The target is MJ0448, an uncharacterized protein from Methanocaldococcus jannaschii. The site, approached here by a nanobody, consists mostly of loops and helices, with charged side chains set among aromatic and aliphatic ones.

Target sequence: MIKILVDNTAYKKFFAQHGFSALIEINNKRILFDAGQNSITLRENLRLFNEKEGFDYIVLSHGHYDHCDGLKYVIENDLINGKVIAHKDAFLDKYAGNRYIGIDEEIKEYLLKKADLEIIEEPYKIDKDIIVSGYVPREYEYEMEEFQCIKDGKRVKDEVNDDMFLIAKGILITGCSHSGIINVVEYGKKLSEIKGVLGGFHLVGVSDNYLNRIVDYFKSQDFWIMPMHCTGFKALTKLSQLNNFVYGHVGKIIGI

Starting nanobody: QVQLVESGGGMVQPGGSLRLSCAASGFRFNDHRMSWVRRAPGKGPEWVSIISWSGSSYSYADSVEGRFTISRDNAKNTLYLQMNSLKPEDTALYYCARDDTMHESGFDYWGQGTQVTVSS

Folding the sequences together gives this model.
Amino acid sequence: MIKILVDNTAYKKFFAQHGFSALIEINNKRILFDAGQNSITLRENLRLFNEKEGFDYIVLSHGHYDHCDGLKYVIENDLINGKVIAHKDAFLDKYAGNRYIGIDEEIKEYLLKKADLEIIEEPYKIDKDIIVSGYVPREYEYEMEEFQCIKDGKRVKDEVNDDMFLIAKGILITGCSHSGIINVVEYGKKLSEIKGVLGGFHLVGVSDNYLNRIVDYFKSQDFWIMPMHCTGFKALTKLSQLNNFVYGHVGKIIGI
Amino acid sequence: QVQLVESGGGMVQPGGSLRLSCAASGFRFNDHRMSWVRRAPGKGPEWVSIISWSGSSYSYADSVEGRFTISRDNAKNTLYLQMNSLKPEDTALYYCARDDTMHESGFDYWGQGTQVTVSS
């Protein structure tokens, strides 16, 4: 089962918030993929799903506040039963322009000093059915929002090398696809057969030419797509016309 | 109801200091990122500073870096802006805002503002 816990769109009684989080339950493992941006939204949506138990794994798609700062709830309620999986660059101080967009420093400090933190760069198997991508190779041209980070005391361009996805029984789950959604999917195909792709495709603010290329790419694919979060309204209006489009929101449950 | 009430503005000479406060009510203050935004006469909104929910991460616009300090007291549901070395170009209506997105248009609630006037 995959349950959408946090997204910019919500169904009925659920709460919407800018951010992303999904719960994956498979093979007697509870995996939290991202945590959204704040404690209250994650808590209330978990309550509405009647989800009270802790997580065997937590996977951070990348080190932005709207994917990580909901961990406040998880930490304060002692819900981490096992490992936290992330790329090392998730813990950099991150900016959009001058605005801080990284992980809250108290959360970062807890993860670095007290959590069972697994830092990865290569694909990581949780079991035979569950793979975390690690670093996503940038083999295809893509458009990316301009981000910055602090490395070795210097402000530099942030390539978001910490962008990662998870595959569970052929369902690819992505936070924001800051490595480019085609790069995400094509690398996912090297790791597993793909039956569906869900999460943020980060197509807000991209050129029309690039957006048309993305639409054409997905039109030719055999798997379904559920673009959410940072995909953007303009992109959604075009992607929703594809035969393989699925409407995503908080409250969605995907059988696997 | 969500309410944000700014105070502490006033008239000050160049080089002076002011401390702004923002009293928050009607929501769980310590779950939200908070920002200061200002609007100079005849101009659009300008983002000034942001602070994370715990108060441990923060950043500033280039125009105020090194002069302004954002802080929060989650026990008192209050956001602060300490403004030092004030310049005439800091003259503006200052708002506190709940900051839910990476974009300036992502402010879902903001107050009525408090006026800061720096006159030579």

All structures and outcomes here are computed predictions, and none comes from an experiment. Mutations are always in the binder, and residues are numbered sequentially along each chain, without an antibody scheme.

## Positions 53 and 100

What happens with Trp53 to Tyr in CDR2 and Asp100 to Trp in CDR3? This candidate ranks far worse than the start. Trp53 lay against the target's Asp69, Lys72, Asp104 and Ile107, while the backbone of Asp100 hydrogen-bonded to target Gln37. The candidate cannot be placed reliably, and either mutation could be responsible.

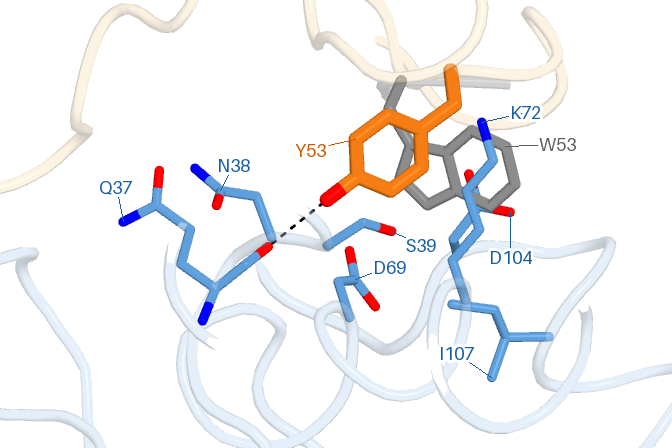
Trp53 to Tyr, with the old side chain gray, the new one orange and target residues blue, including Asp69, Lys72, Asp104 and Ile107. Only one of the repeated predictions is pictured each time, with dashes for its possible hydrogen bonds; the discussion ignores those that don't recur across predictions.

## Positions 30 and 33

How do Asn30 to Gln and Arg33 to Phe fare in CDR1? They are expected to hurt badly, leaving the binding position uncertain. Asn30 bonded to target Lys72 through its backbone. Arg33 touched target Tyr65 and hydrogen-bonded to the backbone of target Tyr100, which a phenyl ring cannot do.

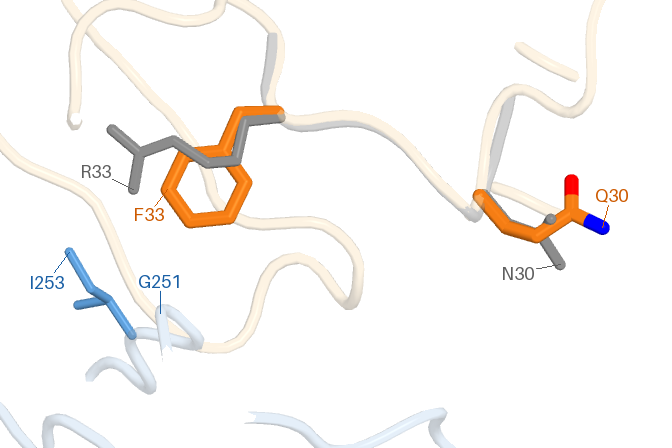
Asn30 to Gln and Arg33 to Phe, with target Gly251 and Ile253.

## Positions 52 and 100

What about Ser52 to Lys in CDR2, with Asp100 to Glu? The pair greatly underperforms the start in silico and finds no dependable placement. Ser52 hydrogen-bonded to target Asp104. Lysine complements that charge but may be too long for the space.

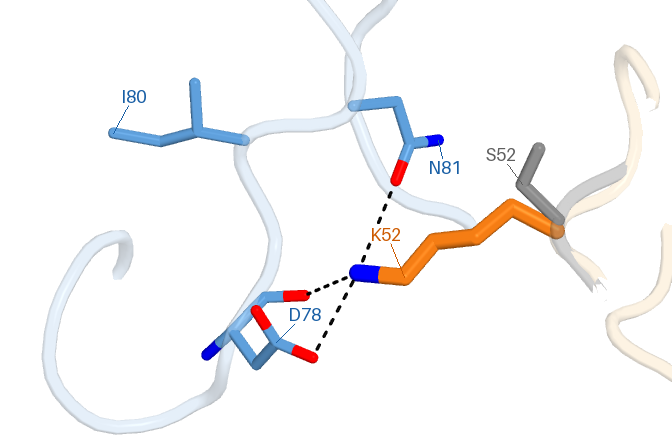
Ser52 to Lys, with target Asp78, Ile80 and Asn81.

## Positions 50 and 100

And if Asp100 to Glu comes with Ile50 to Val in CDR2? This candidate ranks slightly better and becomes the best design so far. Position 50 only grazes the target either way. Glu100 keeps the backbone bond to target Gln37 and reaches target His18, which also gains a hydrogen bond from binder Thr101. Glutamate's extra length may help, though its effect is not isolated. Lys52 now looks the likelier cause of the previous result.

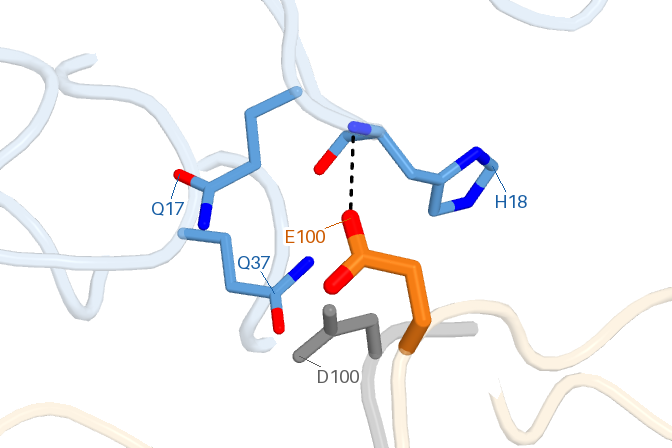
Asp100 to Glu, with target Gln17, His18 and Gln37.

## Position 102

What does Met102 to Val do in CDR3? It is predicted to be harmless but offers no gain, so methionine stays. Methionine contacted the target's Tyr65, Ile101 and Phe147. The shorter, branched valine keeps Ile101 and trades the others for target Ala96 and Arg99, apparently an even exchange.

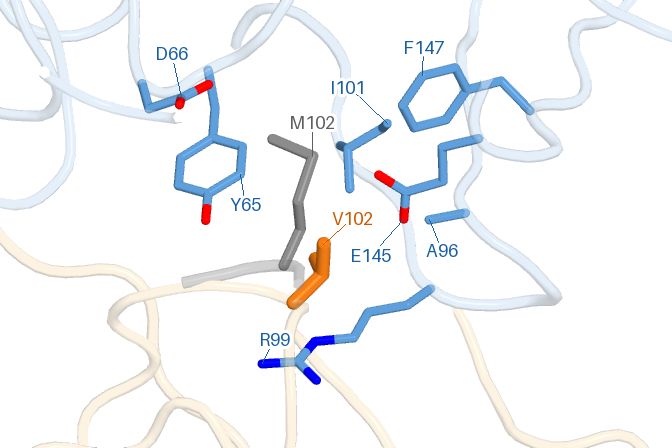
Met102 to Val, with target Tyr65, Ala96, Arg99, Ile101 and Phe147.

## Position 52

How does Ser52 to Glu fare alone? The candidate is predicted to bind much more weakly, with no trustworthy placement. A small hydrogen-bond donor beside target Asp104 has become a larger group of like charge. Since the lysine candidate also fared poorly, size may matter as well as charge.

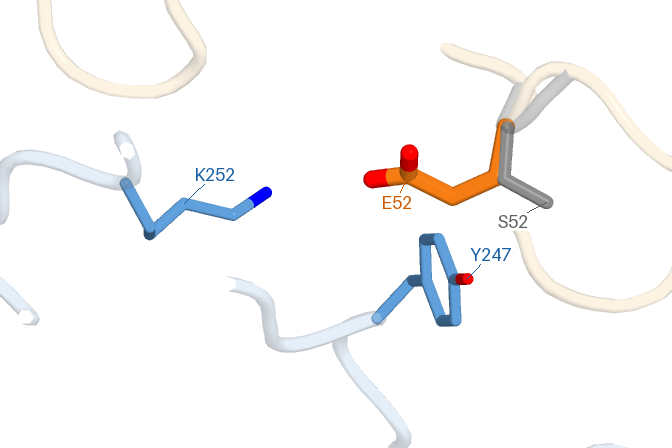
Ser52 to Glu, with target Tyr247 and Lys252.

## Positions 33 and 53

What follows from Arg33 to Val with Trp53 to Asn? The candidate ranks far worse than the best design so far, and its contacts are uncertain. Valine cannot supply arginine's bond to the backbone of target Tyr100, and asparagine probably covers much less of the surface around target Ile107.

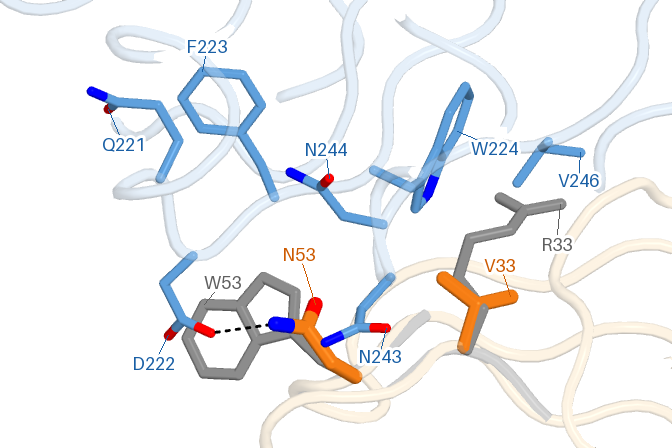
Arg33 to Val and Trp53 to Asn, with target Asp222, Phe223 and Trp224.

## Positions 33 and 56

Where does Arg33 to Met lead, paired with Ser56 to Ala in CDR2? The combination is predicted to be very harmful, and no convincing complex emerges. Both side chains lose their hydrogen-bonding groups: Arg33 bonded to target Tyr100, and Ser56 to target Asp104, Glu105 and Glu106.

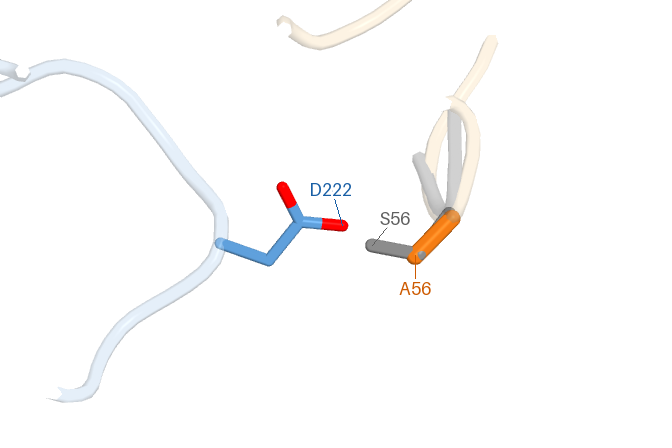
Ser56 to Ala, with target Asp222.

## Positions 28 and 56

What comes of Arg28 to Tyr in CDR1 with Ser56 to Gly? This pair outperforms the best design so far in silico and is carried forward. Tyrosine keeps the contact with target Ile40 while removing a positive charge near target Arg43 and Lys72, plausibly easing repulsion.

Glycine gives up serine's hydrogen bonds, and binder Trp53 loses its bond to target Asp104 but gains contact with target Glu106. Those bonds seem dispensable here, which points to losing Arg33 as the previous candidate's main problem.

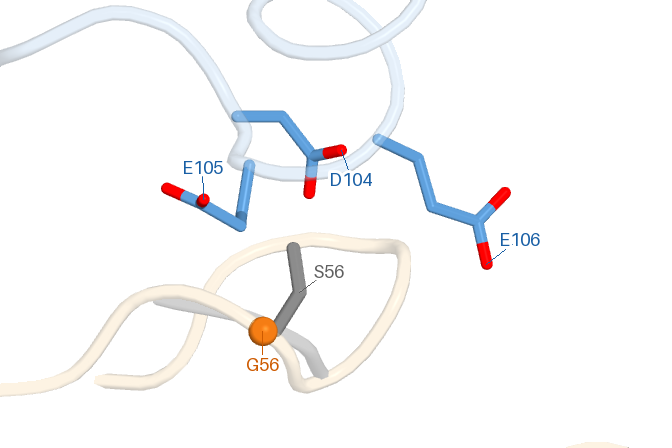
Ser56 to Gly, with target Asp104, Glu105 and Glu106.

## Positions 31 and 102

How do Asp31 to Asn in CDR1 and Met102 to Phe compare? The ranking barely moves, and neither is kept. Asn31 hydrogen-bonds to target Ser39 but forfeits the salt bridge to target Lys72. Phe102 retains methionine's contacts and adds target Ala96 and Arg99. A loss and a gain may be cancelling.

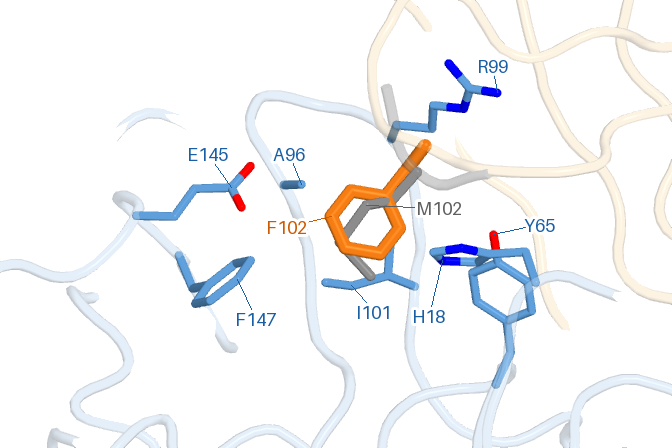
Met102 to Phe, with target Tyr65, Ala96, Arg99, Ile101 and Phe147.

## Positions 30 and 99

What is the effect of Asn30 to Trp with Asp99 to Tyr in CDR3? Together they are expected to hurt greatly, and the binder's placement becomes unreliable. Tyrosine cannot form the salt bridge that binder Asp99 made with target Arg99, and tryptophan might crowd the backbone bond to target Lys72.

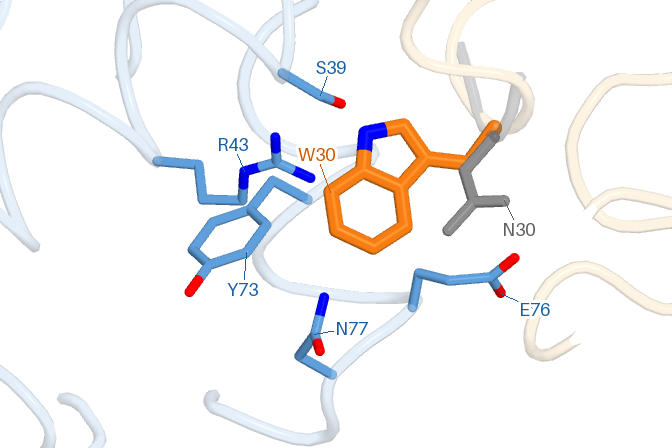
Asn30 to Trp, with target Ser39, Arg43 and Tyr73.

## Positions 30 and 102

What about Asn30 to Asp with Met102 to Trp? This candidate is predicted to bind more tightly, and both mutations are kept. Asp30 adds a salt bridge to its backbone bond with target Lys72. Trp102 loses a backbone bond to target Tyr65 but spreads across the target's Tyr65, Asp66, Ala96, Arg99, Ile101 and Phe147. It also hydrogen-bonds to target Glu145, as binder His103 now does. The added charge, the broad indole ring or both may explain the gain.

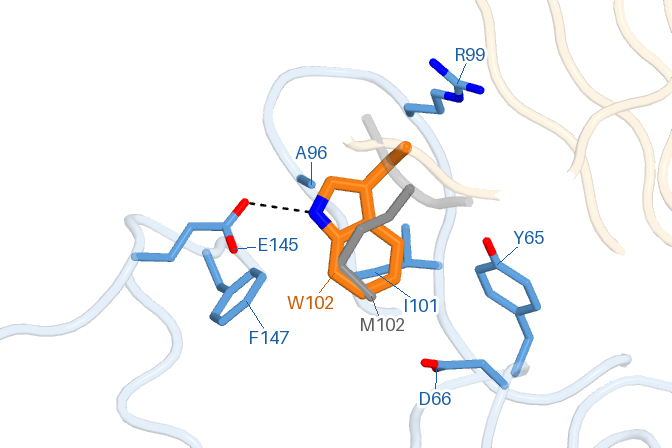
Met102 to Trp, with target Tyr65, Asp66, Ile101, Glu145 and Phe147.

## Position 32

What does His32 to Thr change in CDR1? The candidate ranks about the same, so histidine remains. His32 only brushed target Asn38, and threonine makes no lasting contact. Bonds elsewhere come and go, including a lost salt bridge from binder Asp30, with little net effect.

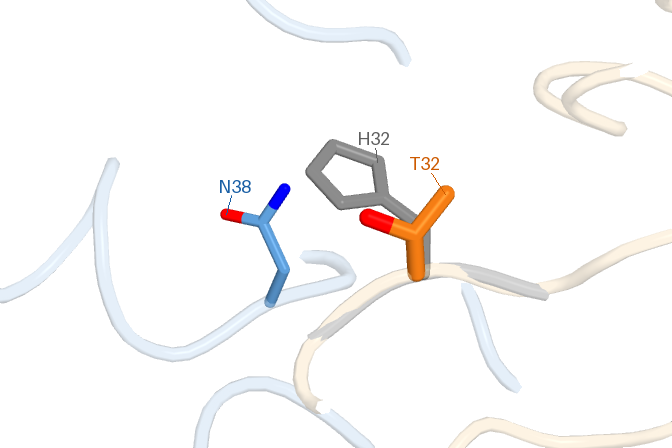
His32 to Thr, with target Asn38.

## Positions 31 and 100

How do Asp31 to Lys and Glu100 to Ser fare? They underperform by a wide margin in silico and are dropped. Asp31 paired with target Lys72, and Glu100 rested on target His18. The binder now sits differently, with both new residues scarcely reaching the target. Charge repulsion and shortened reach are both plausible causes.

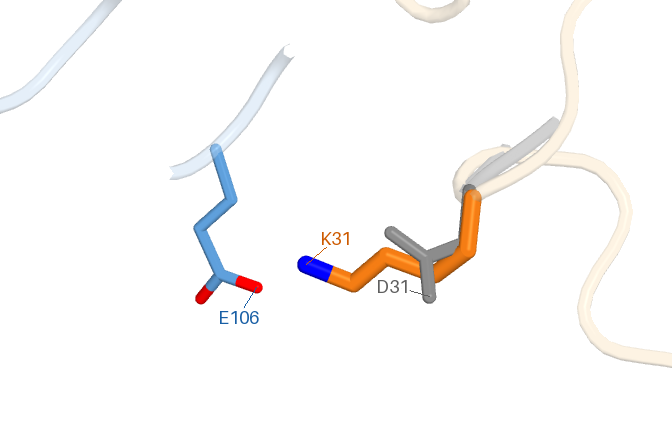
Asp31 to Lys, with target Glu106.

## What the target wants

The best design overall ranks far better than the start and has a confidently predicted interface. It carries Arg28 to Tyr, Asn30 to Asp, Ile50 to Val, Ser56 to Gly, Asp100 to Glu and Met102 to Trp.

Its sequence: QVQLVESGGGMVQPGGSLRLSCAASGFYFDDHRMSWVRRAPGKGPEWVSVISWSGGSYSYADSVEGRFTISRDNAKNTLYLQMNSLKPEDTALYYCARDETWHESGFDYWGQGTQVTVSS

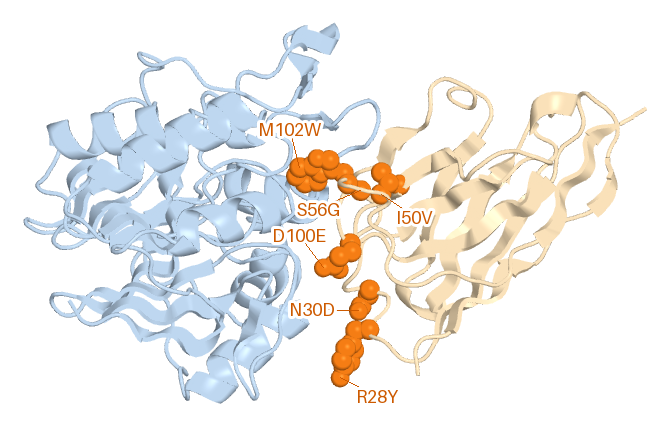
The final complex, with the target pale blue, the binder pale orange and side chains that differ from the start as orange spheres.

In CDR1, the predictions favor acidic residues at 30 and 31 facing target Lys72, an uncharged residue at 28 against target Ile40, and Arg33 reaching the backbone of target Tyr100. In CDR2, they favor small hydrogen-bonding side chains at 52 and 54 beside target Asp104, flanking a broad Trp53. In CDR3, they favor Asp99 opposite target Arg99, Glu100 at target His18, and tryptophan at 102 across target Tyr65, Ile101 and Phe147, although smaller hydrophobic residues are tolerated there.

The predictions argue against long, charged side chains at 52, a positive charge at 31, and replacing Arg33, Trp53 or Asp99. Of these warnings, only glutamate at 52 rests on a single mutation; the others are inferred from pairs.